User: Which surface of the target does this nanobody cover? The target is a single-stranded DNA-binding protein from Desulfobulbus, or possibly one domain of it.

Target: MKDQNEVRLTGTTDKTRRIATKTGAPMAEVILTVRQDRFRITAFGNVAEHLLARANAGDRLSVTGSLSVSSWKDESTGEWRNSFAVQAWGVELHGEKVSYERKQQAPPVKSGRRNEGYTAGPNDPF

Starting nanobody: QVQLVESGGGLVQAEGSLRLSCLVSGDIFSFDEMGWYRQAPGKQREFVARIDMNDRIAYADSVRGRFTISKDNSKKTLYLQMGSLQPEDTAVYYCRLIYGGDYWGQGTQVTVSS

Folding the sequences together gives this model.
């Protein structure tokens, strides 16, 4: 049985933000409110560009993606801590569906694919 | 590049009040959690208060009812309103921001005299 990691959310978005990454690849971030809970959504590539160009605060947004986890050791306690975000592969906004487009890459290389610029990102509400 | 700068510390008499501020600068627009911690001489750093991205707030038992954490999104500032201060509240107070990792300020000294 293969591992699975899929999330589907629909809610109201705040302002989409462009986030610079350590690798230079652009990333978009938005906070999605679903009922009373806020979720951090991250996106890359064409999905990021779509959100940045078209999304306004207060819009209804549907997201399909995966739950990402960043982990680190707490400097003050020594305990492990986790941070969660939904990395969007697909969105629906204003009735338009956009799915992540995997660009044609150089022939397969022995080194793994780069994590397309994702780094520990910010957490809104600022 | 993210920086946290605390201010508002100082010397105050017992039963007095202070408001600490923590200005967040740099290219950060969200957080998983922000909070206040303190460290008295000879003691380990301890939790004081936190607020997360869903506006859930928690306080250490020793400060509940006396301290209030809040934030101002337009100023990118976290606050700690400290009331009914006692000598045992004397410590260096640190602002903490959690965003895929830890960020800490340099701290501000609070001294409560009898």
């Amino acid at each position: 049985m293969k591992d699975q990691n899929e999330v589907r959310l629909t809610g109201t978005t705040d302002k989409t933000r462009r986030i610079a990454t350590k690798t230079g690849a652009p990333m978009a971030e938005v906070i999605l409110t679903v009922r009373q809970d806020r979720f951090r959504i991250t996106a890359f590539g064409n999905v990021a560009e779509h959100l940045l160009a078209r999304a306004n605060a207060g819009d209804r947004l549907s997201v399909t993606g995966s739950l990402s986890v960043s982990s680190w050791k707490d400097e003050s306690t020594g305990e492990w801590r986790n941070s969660f975000a939904v990395q969007a592969w697909g969105v629906e906004l204003h009735g338009e569906k956009v799915s992540y487009e995997r660009k044609q890459q150089a022939p397969p290389v022995k080194s793994g694919r780069r994590n397309e610029g994702y780094t520990a990102g910010p957490n809104d509400p600022f | 590049q993210v920086q946290l700068v605390e201010s508002g510390g100082g010397l105050v008499q017992a039963e007095g009040s202070l408001r600490l501020s923590c200005l967040v600068s740099g290219d950060i627009f969200s957080f998983d959690e922000m909070g206040w911690y303190r460290q008295a001489p000879g003691k380990q750093r301890e939790f004081v208060a936190r607020i997360d991205m869903n506006d859930r707030i928690a306080y250490a038992d020793s400060v509940r009812g006396r301290f209030t954490i809040s934030k101002d999104n337009s100023k990118k500032t976290l606050y700690l309103q400290m009331g009914s201060l006692q000598p045992e509240d004397t410590a260096v107070y640190y602002c903490r921001l959690i965003y895929g990792g830890d960020y800490w300020g340099q701290g501000t000294q609070v001294t409560v005299s009898s």

Reply: It covers mostly strands, where target arginines R17, R38, R40 and R81 mix with acidic E29 and D74 and aromatic W72. All structures and binding outcomes here come from computation, not measurement. Numbering is sequential along each chain.

User: Assume the binder gets G101->E. Is binding predicted to drop?

Reply: No, it's predicted to stay level. This CDR3 glycine only grazes target W72, and glutamate finds no lasting partner. The start remains the working design, which only improvements replace.

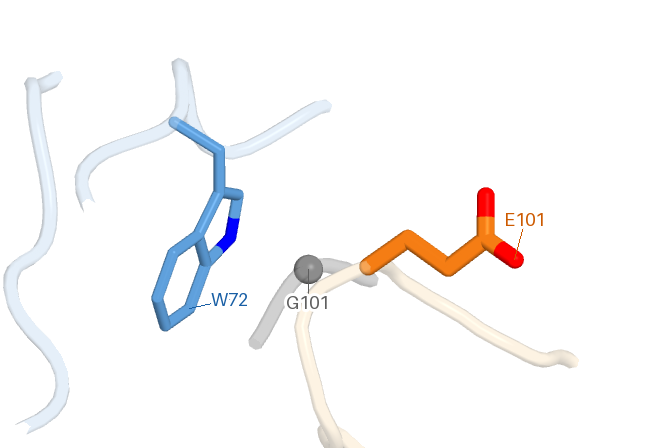
G101->E near target W72, with the old side chain gray, the new one orange and target residues blue. The close-ups each come from a single predicted structure, whose polar contacts are dashed; the text follows the consensus of the predictions, so the two can differ.

User: Sort E33->I/M53->E: stronger binder, weaker binder or no change?

Reply: Much weaker, by prediction. Originally, binder E33 forms a salt bridge with target R81, and binder M53 rests against target R38 and F39. The variant cannot be placed reliably, so neither change can be singled out.

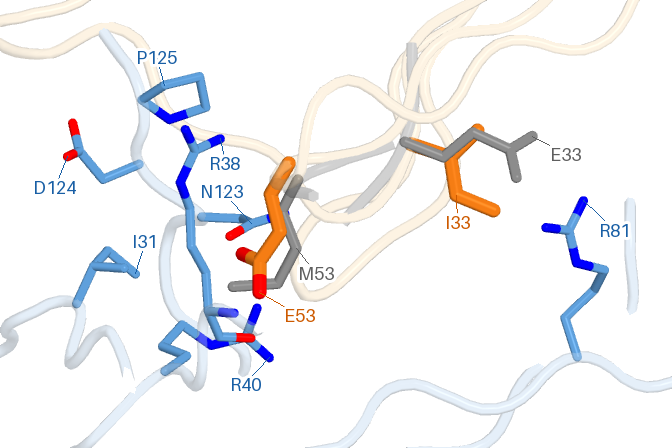
E33->I/M53->E laid onto the earlier pose, near target R38, R40 and R81.

User: Could Y99->M/D102->S weaken the interaction?

Reply: Unlikely; predicted binding stays similar. CDR3 gives up hydrogen bonds to target E29 and W72, while methionine meets target A120. Removing a negative charge beside target D74 may compensate.

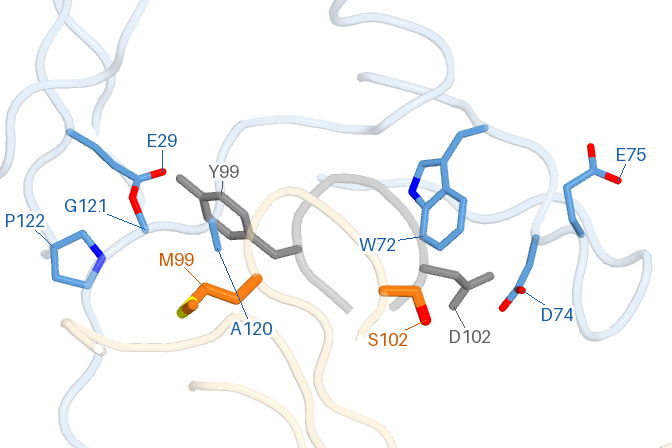
Y99->M/D102->S with target E29, W72, D74 and A120.

User: Suppose R56->Q goes in. Does predicted binding fall?

Reply: No, it's expected to hold. Neither side chain at this CDR2 position keeps contact with the target.

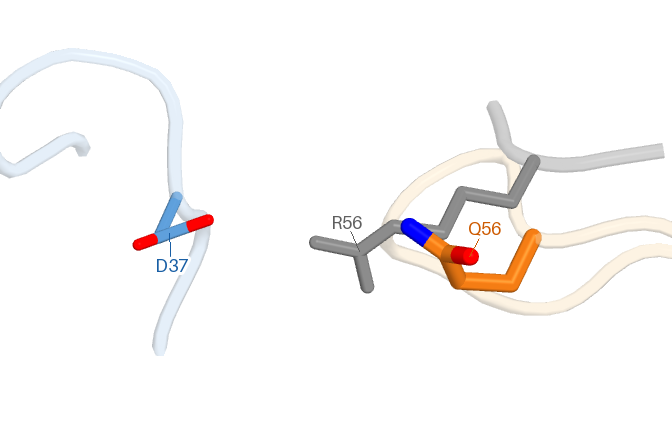
R56->Q with target D37.

User: Is M53->Y/Y99->L stronger, weaker or unchanged?

Reply: Predicted weaker. Tyrosine settles against target R40, binder positions 53 and 54 lose their hydrogen bonds with target R38, and leucine cannot keep the one to target E29. Either change could be responsible.

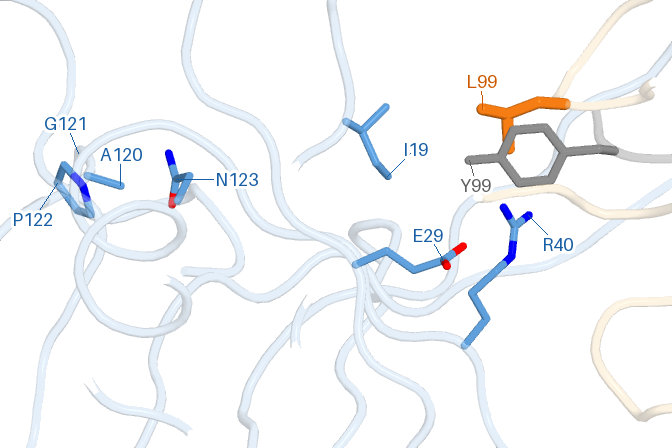
Y99->L with target I19, E29 and R40.

User: Could S30->W loosen binding?

Reply: Unlikely; computed binding is about the same. In CDR1, serine's hydrogen bond to target E29 gives way to a ring lying across target R17, E29 and I31, perhaps an even trade.

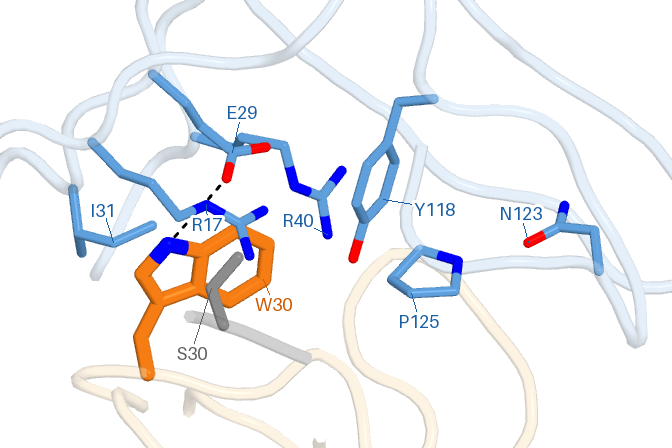
S30->W with target R17, E29 and I31.

User: Assume D27->P/G100->Y. Is a drop predicted?

Reply: No, binding is predicted to rise, and both changes join the working design. Tyrosine sits against target R40, S70 and S83, apparently filling space glycine left open. Neither residue at binder position 27 makes lasting contact, though proline may stiffen CDR1. This trial cannot divide the credit.

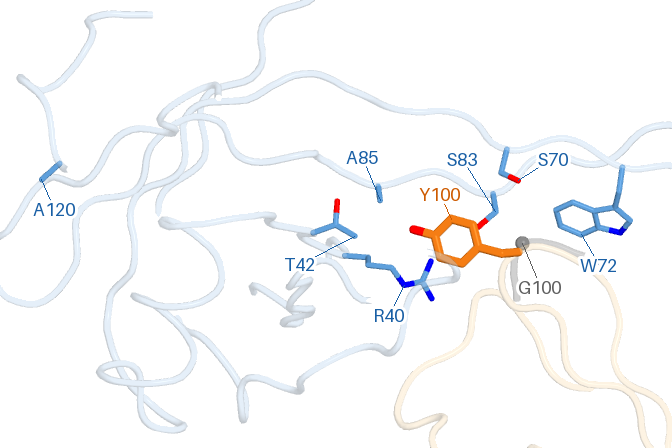
G100->Y with target R40, S70 and S83.

User: Where does S30->Y belong: stronger, weaker or unchanged?

Reply: Weaker, as modelled. Serine now hydrogen-bonds to target E29 and R40. Tyrosine bonds to target D14 instead, its hydroxyl probably reaching too far for the original pair.

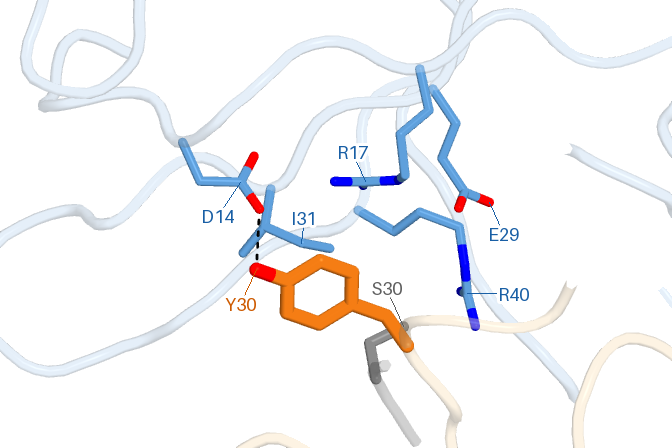
S30->Y with target D14, E29 and R40.

User: Could N54->T weaken the interaction?

Reply: Yes, a large loss is predicted. Threonine still touches target R38 but lacks asparagine's hydrogen bond to its backbone, which may anchor CDR2.

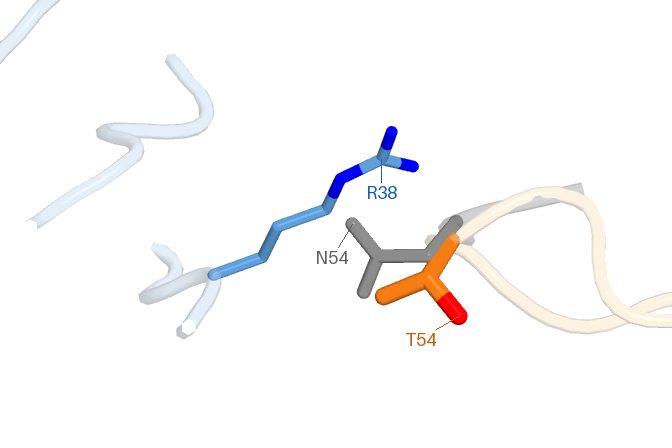
N54->T near target R38, with the old binder laid onto the new pose.

User: With S30->T/Y100->D, is binding predicted to drop?

Reply: Yes, it's predicted to drop. Threonine keeps the hydrogen bond to target E29 but not R40, and aspartate merely brushes target S70 and S83, where the ring rested. Either loss could matter.

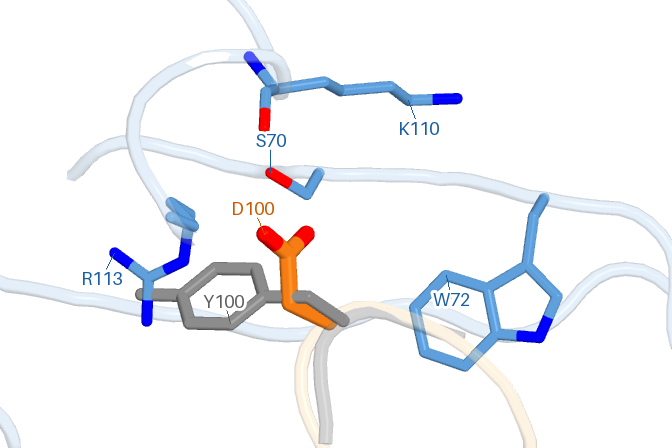
Y100->D near target S70 and W72, with the old binder laid onto the new pose.

User: Sort D102->R: stronger, weaker or no change?

Reply: Predicted stronger, so it enters the working design. Aspartate hydrogen-bonds to target W72 but lies near acidic target E75. Arginine bonds to the backbone of target K73 and plausibly relieves that repulsion. The pose shifts, bringing binder D32 and E33 against target W72.

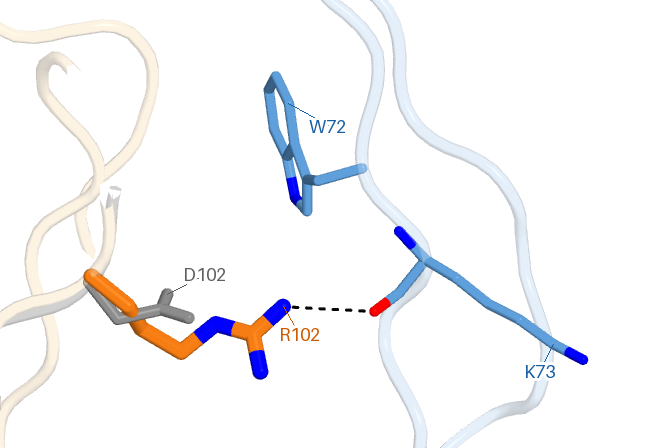
D102->R near target W72 and K73, with the old binder laid onto the new pose.

User: Might Y99->W weaken binding?

Reply: Yes, sharply, in the prediction. Tyrosine lies against target E29 and R40 and hydrogen-bonds to the glutamate. Tryptophan moves to target I19 and F126, and the shifted pose pulls binder D32 and E33 off target W72.

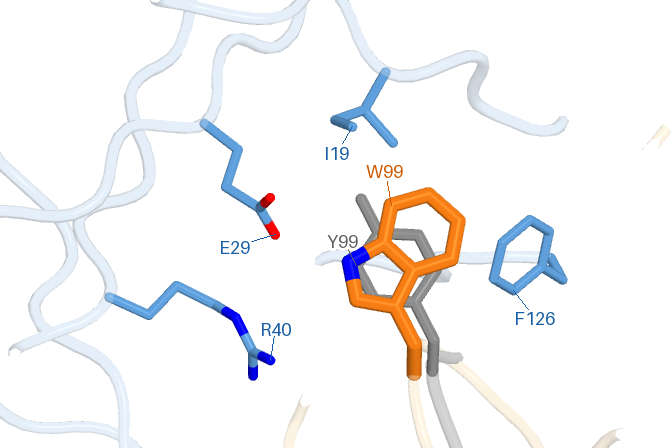
Y99->W with target I19, E29, R40 and F126.

User: Assume G101->W. Does predicted binding decline?

Reply: Yes, a steep decline is predicted. Neither residue holds a target contact, so the cause seems indirect: the bulky ring may disturb the loop, and binder D32 and E33 again leave target W72.

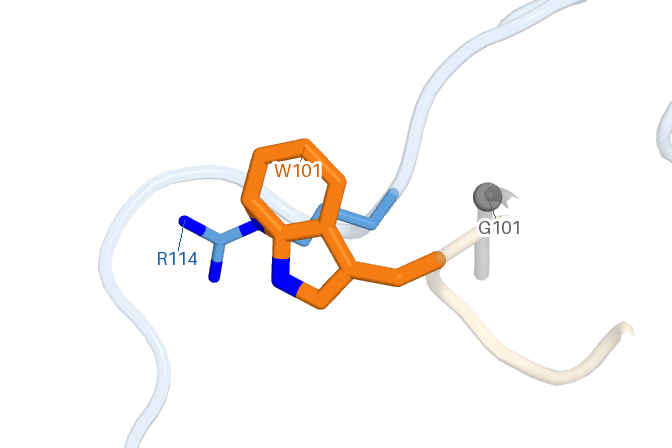
G101->W near target R114, with the old binder laid onto the new pose.

User: Is S30->Y/R102->E stronger, weaker or unchanged?

Reply: Far weaker, as computed. Tyrosine forfeits serine's hydrogen bonds to target E29 and R40. Glutamate loses arginine's bond to target K73 and puts negative charge beside target D74 and E75. Both are plausible costs.

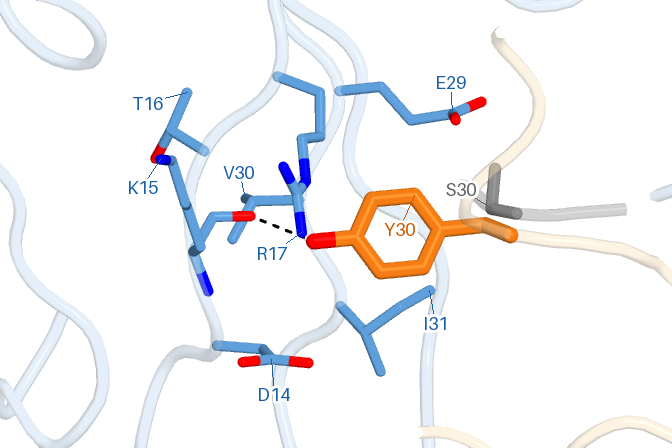
S30->Y with target K15, R17, E29 and I31.

User: Could S30->Y alone weaken this working design?

Reply: Yes, the predicted loss is large even with binder R102 retained, so the previous result need not come from glutamate. Tyrosine again swaps hydrogen bonds with target E29 and R40 for one with target D14.

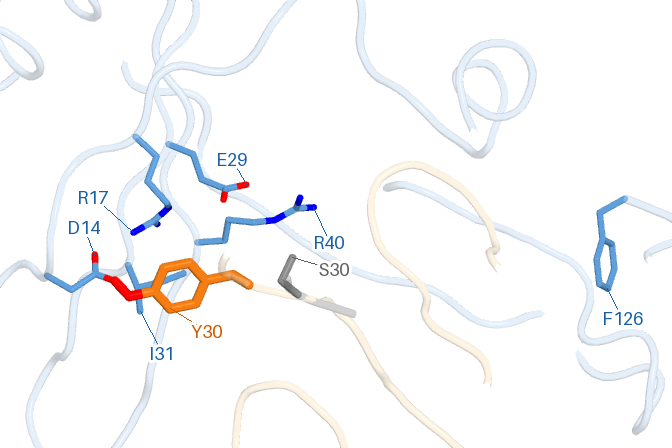
S30->Y with target D14, R17, E29 and R40.

User: Suppose F29->R/R50->K. Is binding expected to fall?

Reply: Yes, it's expected to fall greatly. Binder position 29 trades phenylalanine's contact with target R17 and A120 for a salt bridge to target D14. In CDR2, the shorter lysine misses arginine's salt bridge to target E79. Their effects cannot be separated.

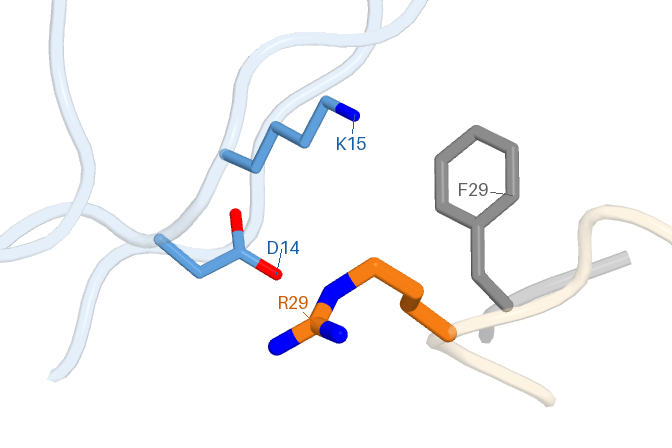
F29->R near target D14 and K15, with the old binder laid onto the new pose.

User: How does P27->D sort: stronger, weaker or unchanged?

Reply: Predicted much weaker. Proline only skims target T119 and A120, and aspartate finds no partner, yet the reversal breaks hydrogen bonds elsewhere, to target R40 and K73. So proline matters in its own right, perhaps by shaping CDR1.

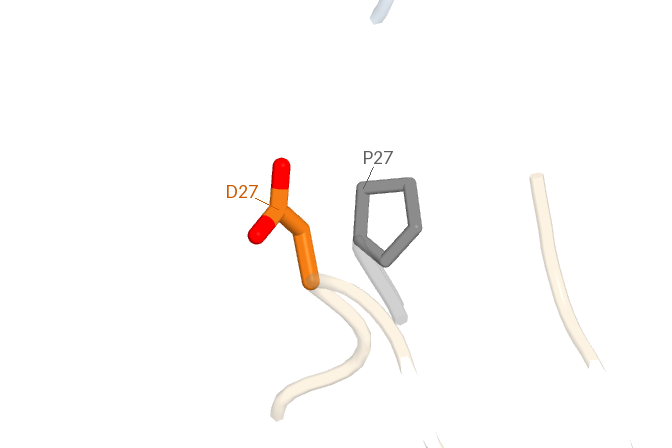
P27->D, with the old binder laid onto the new pose and no target residue close enough to draw.

User: Could I28->V weaken the interaction?

Reply: Unlikely; it's predicted to strengthen it, and valine is kept. Isoleucine grazes target A120, while valine makes no lasting contact. Neighbouring binder F29 gains contact with target I19, so the smaller side chain may let CDR1 settle.

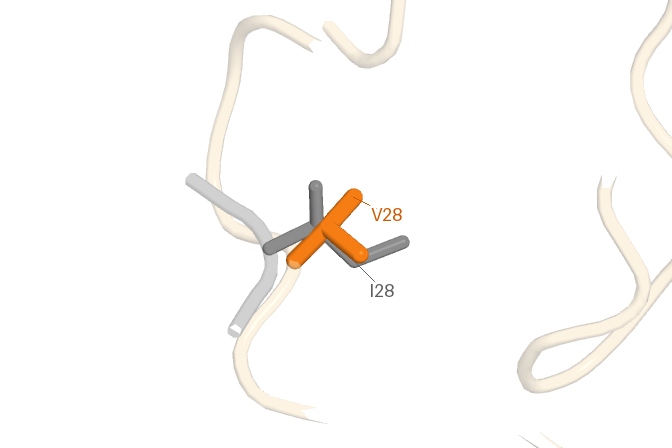
I28->V, with no target residue close enough to draw.

User: Which design comes out best overall?

Reply: The one carrying D27->P/I28->V/G100->Y/D102->R. It is predicted to bind far better than the start, with a confidently modelled interface.

Final design: QVQLVESGGGLVQAEGSLRLSCLVSGPVFSFDEMGWYRQAPGKQREFVARIDMNDRIAYADSVRGRFTISKDNSKKTLYLQMGSLQPEDTAVYYCRLIYYGRYWGQGTQVTVSS

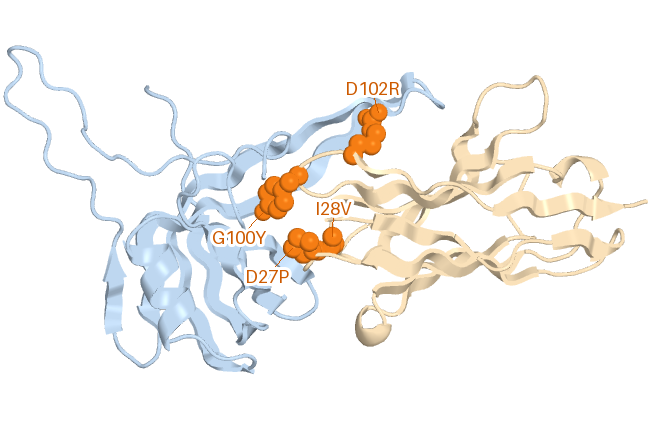
The final complex, target pale blue and binder pale orange, with side chains that differ from the start as orange spheres.

User: What does this target want from a binder?

Reply: The predictions favor matched charges: binder D32, E33 and D55 pair with target R40, R81 and R38, and binder R50 and R96 with target E79 and D74. Near the target's acidic D74 and E75, binder position 102 does better with arginine than aspartate.

They also favor well-placed hydrogen bonds, from binder S30 to target E29 and R40, binder N54 to the target R38 backbone, and binder Y99 to target E29, though methionine at 99 is tolerated alongside D102->S. Binder F29, M53, I98 and Y100 supply packing, with Y100 ending up at target M27 and E29, but their individual contributions are untested. Binder P27 and V28 seem to help through loop shape.

In the binder, the predictions argue against tyrosine at 30, threonine at 54, aspartate at 27, and tryptophan at 99 or 101.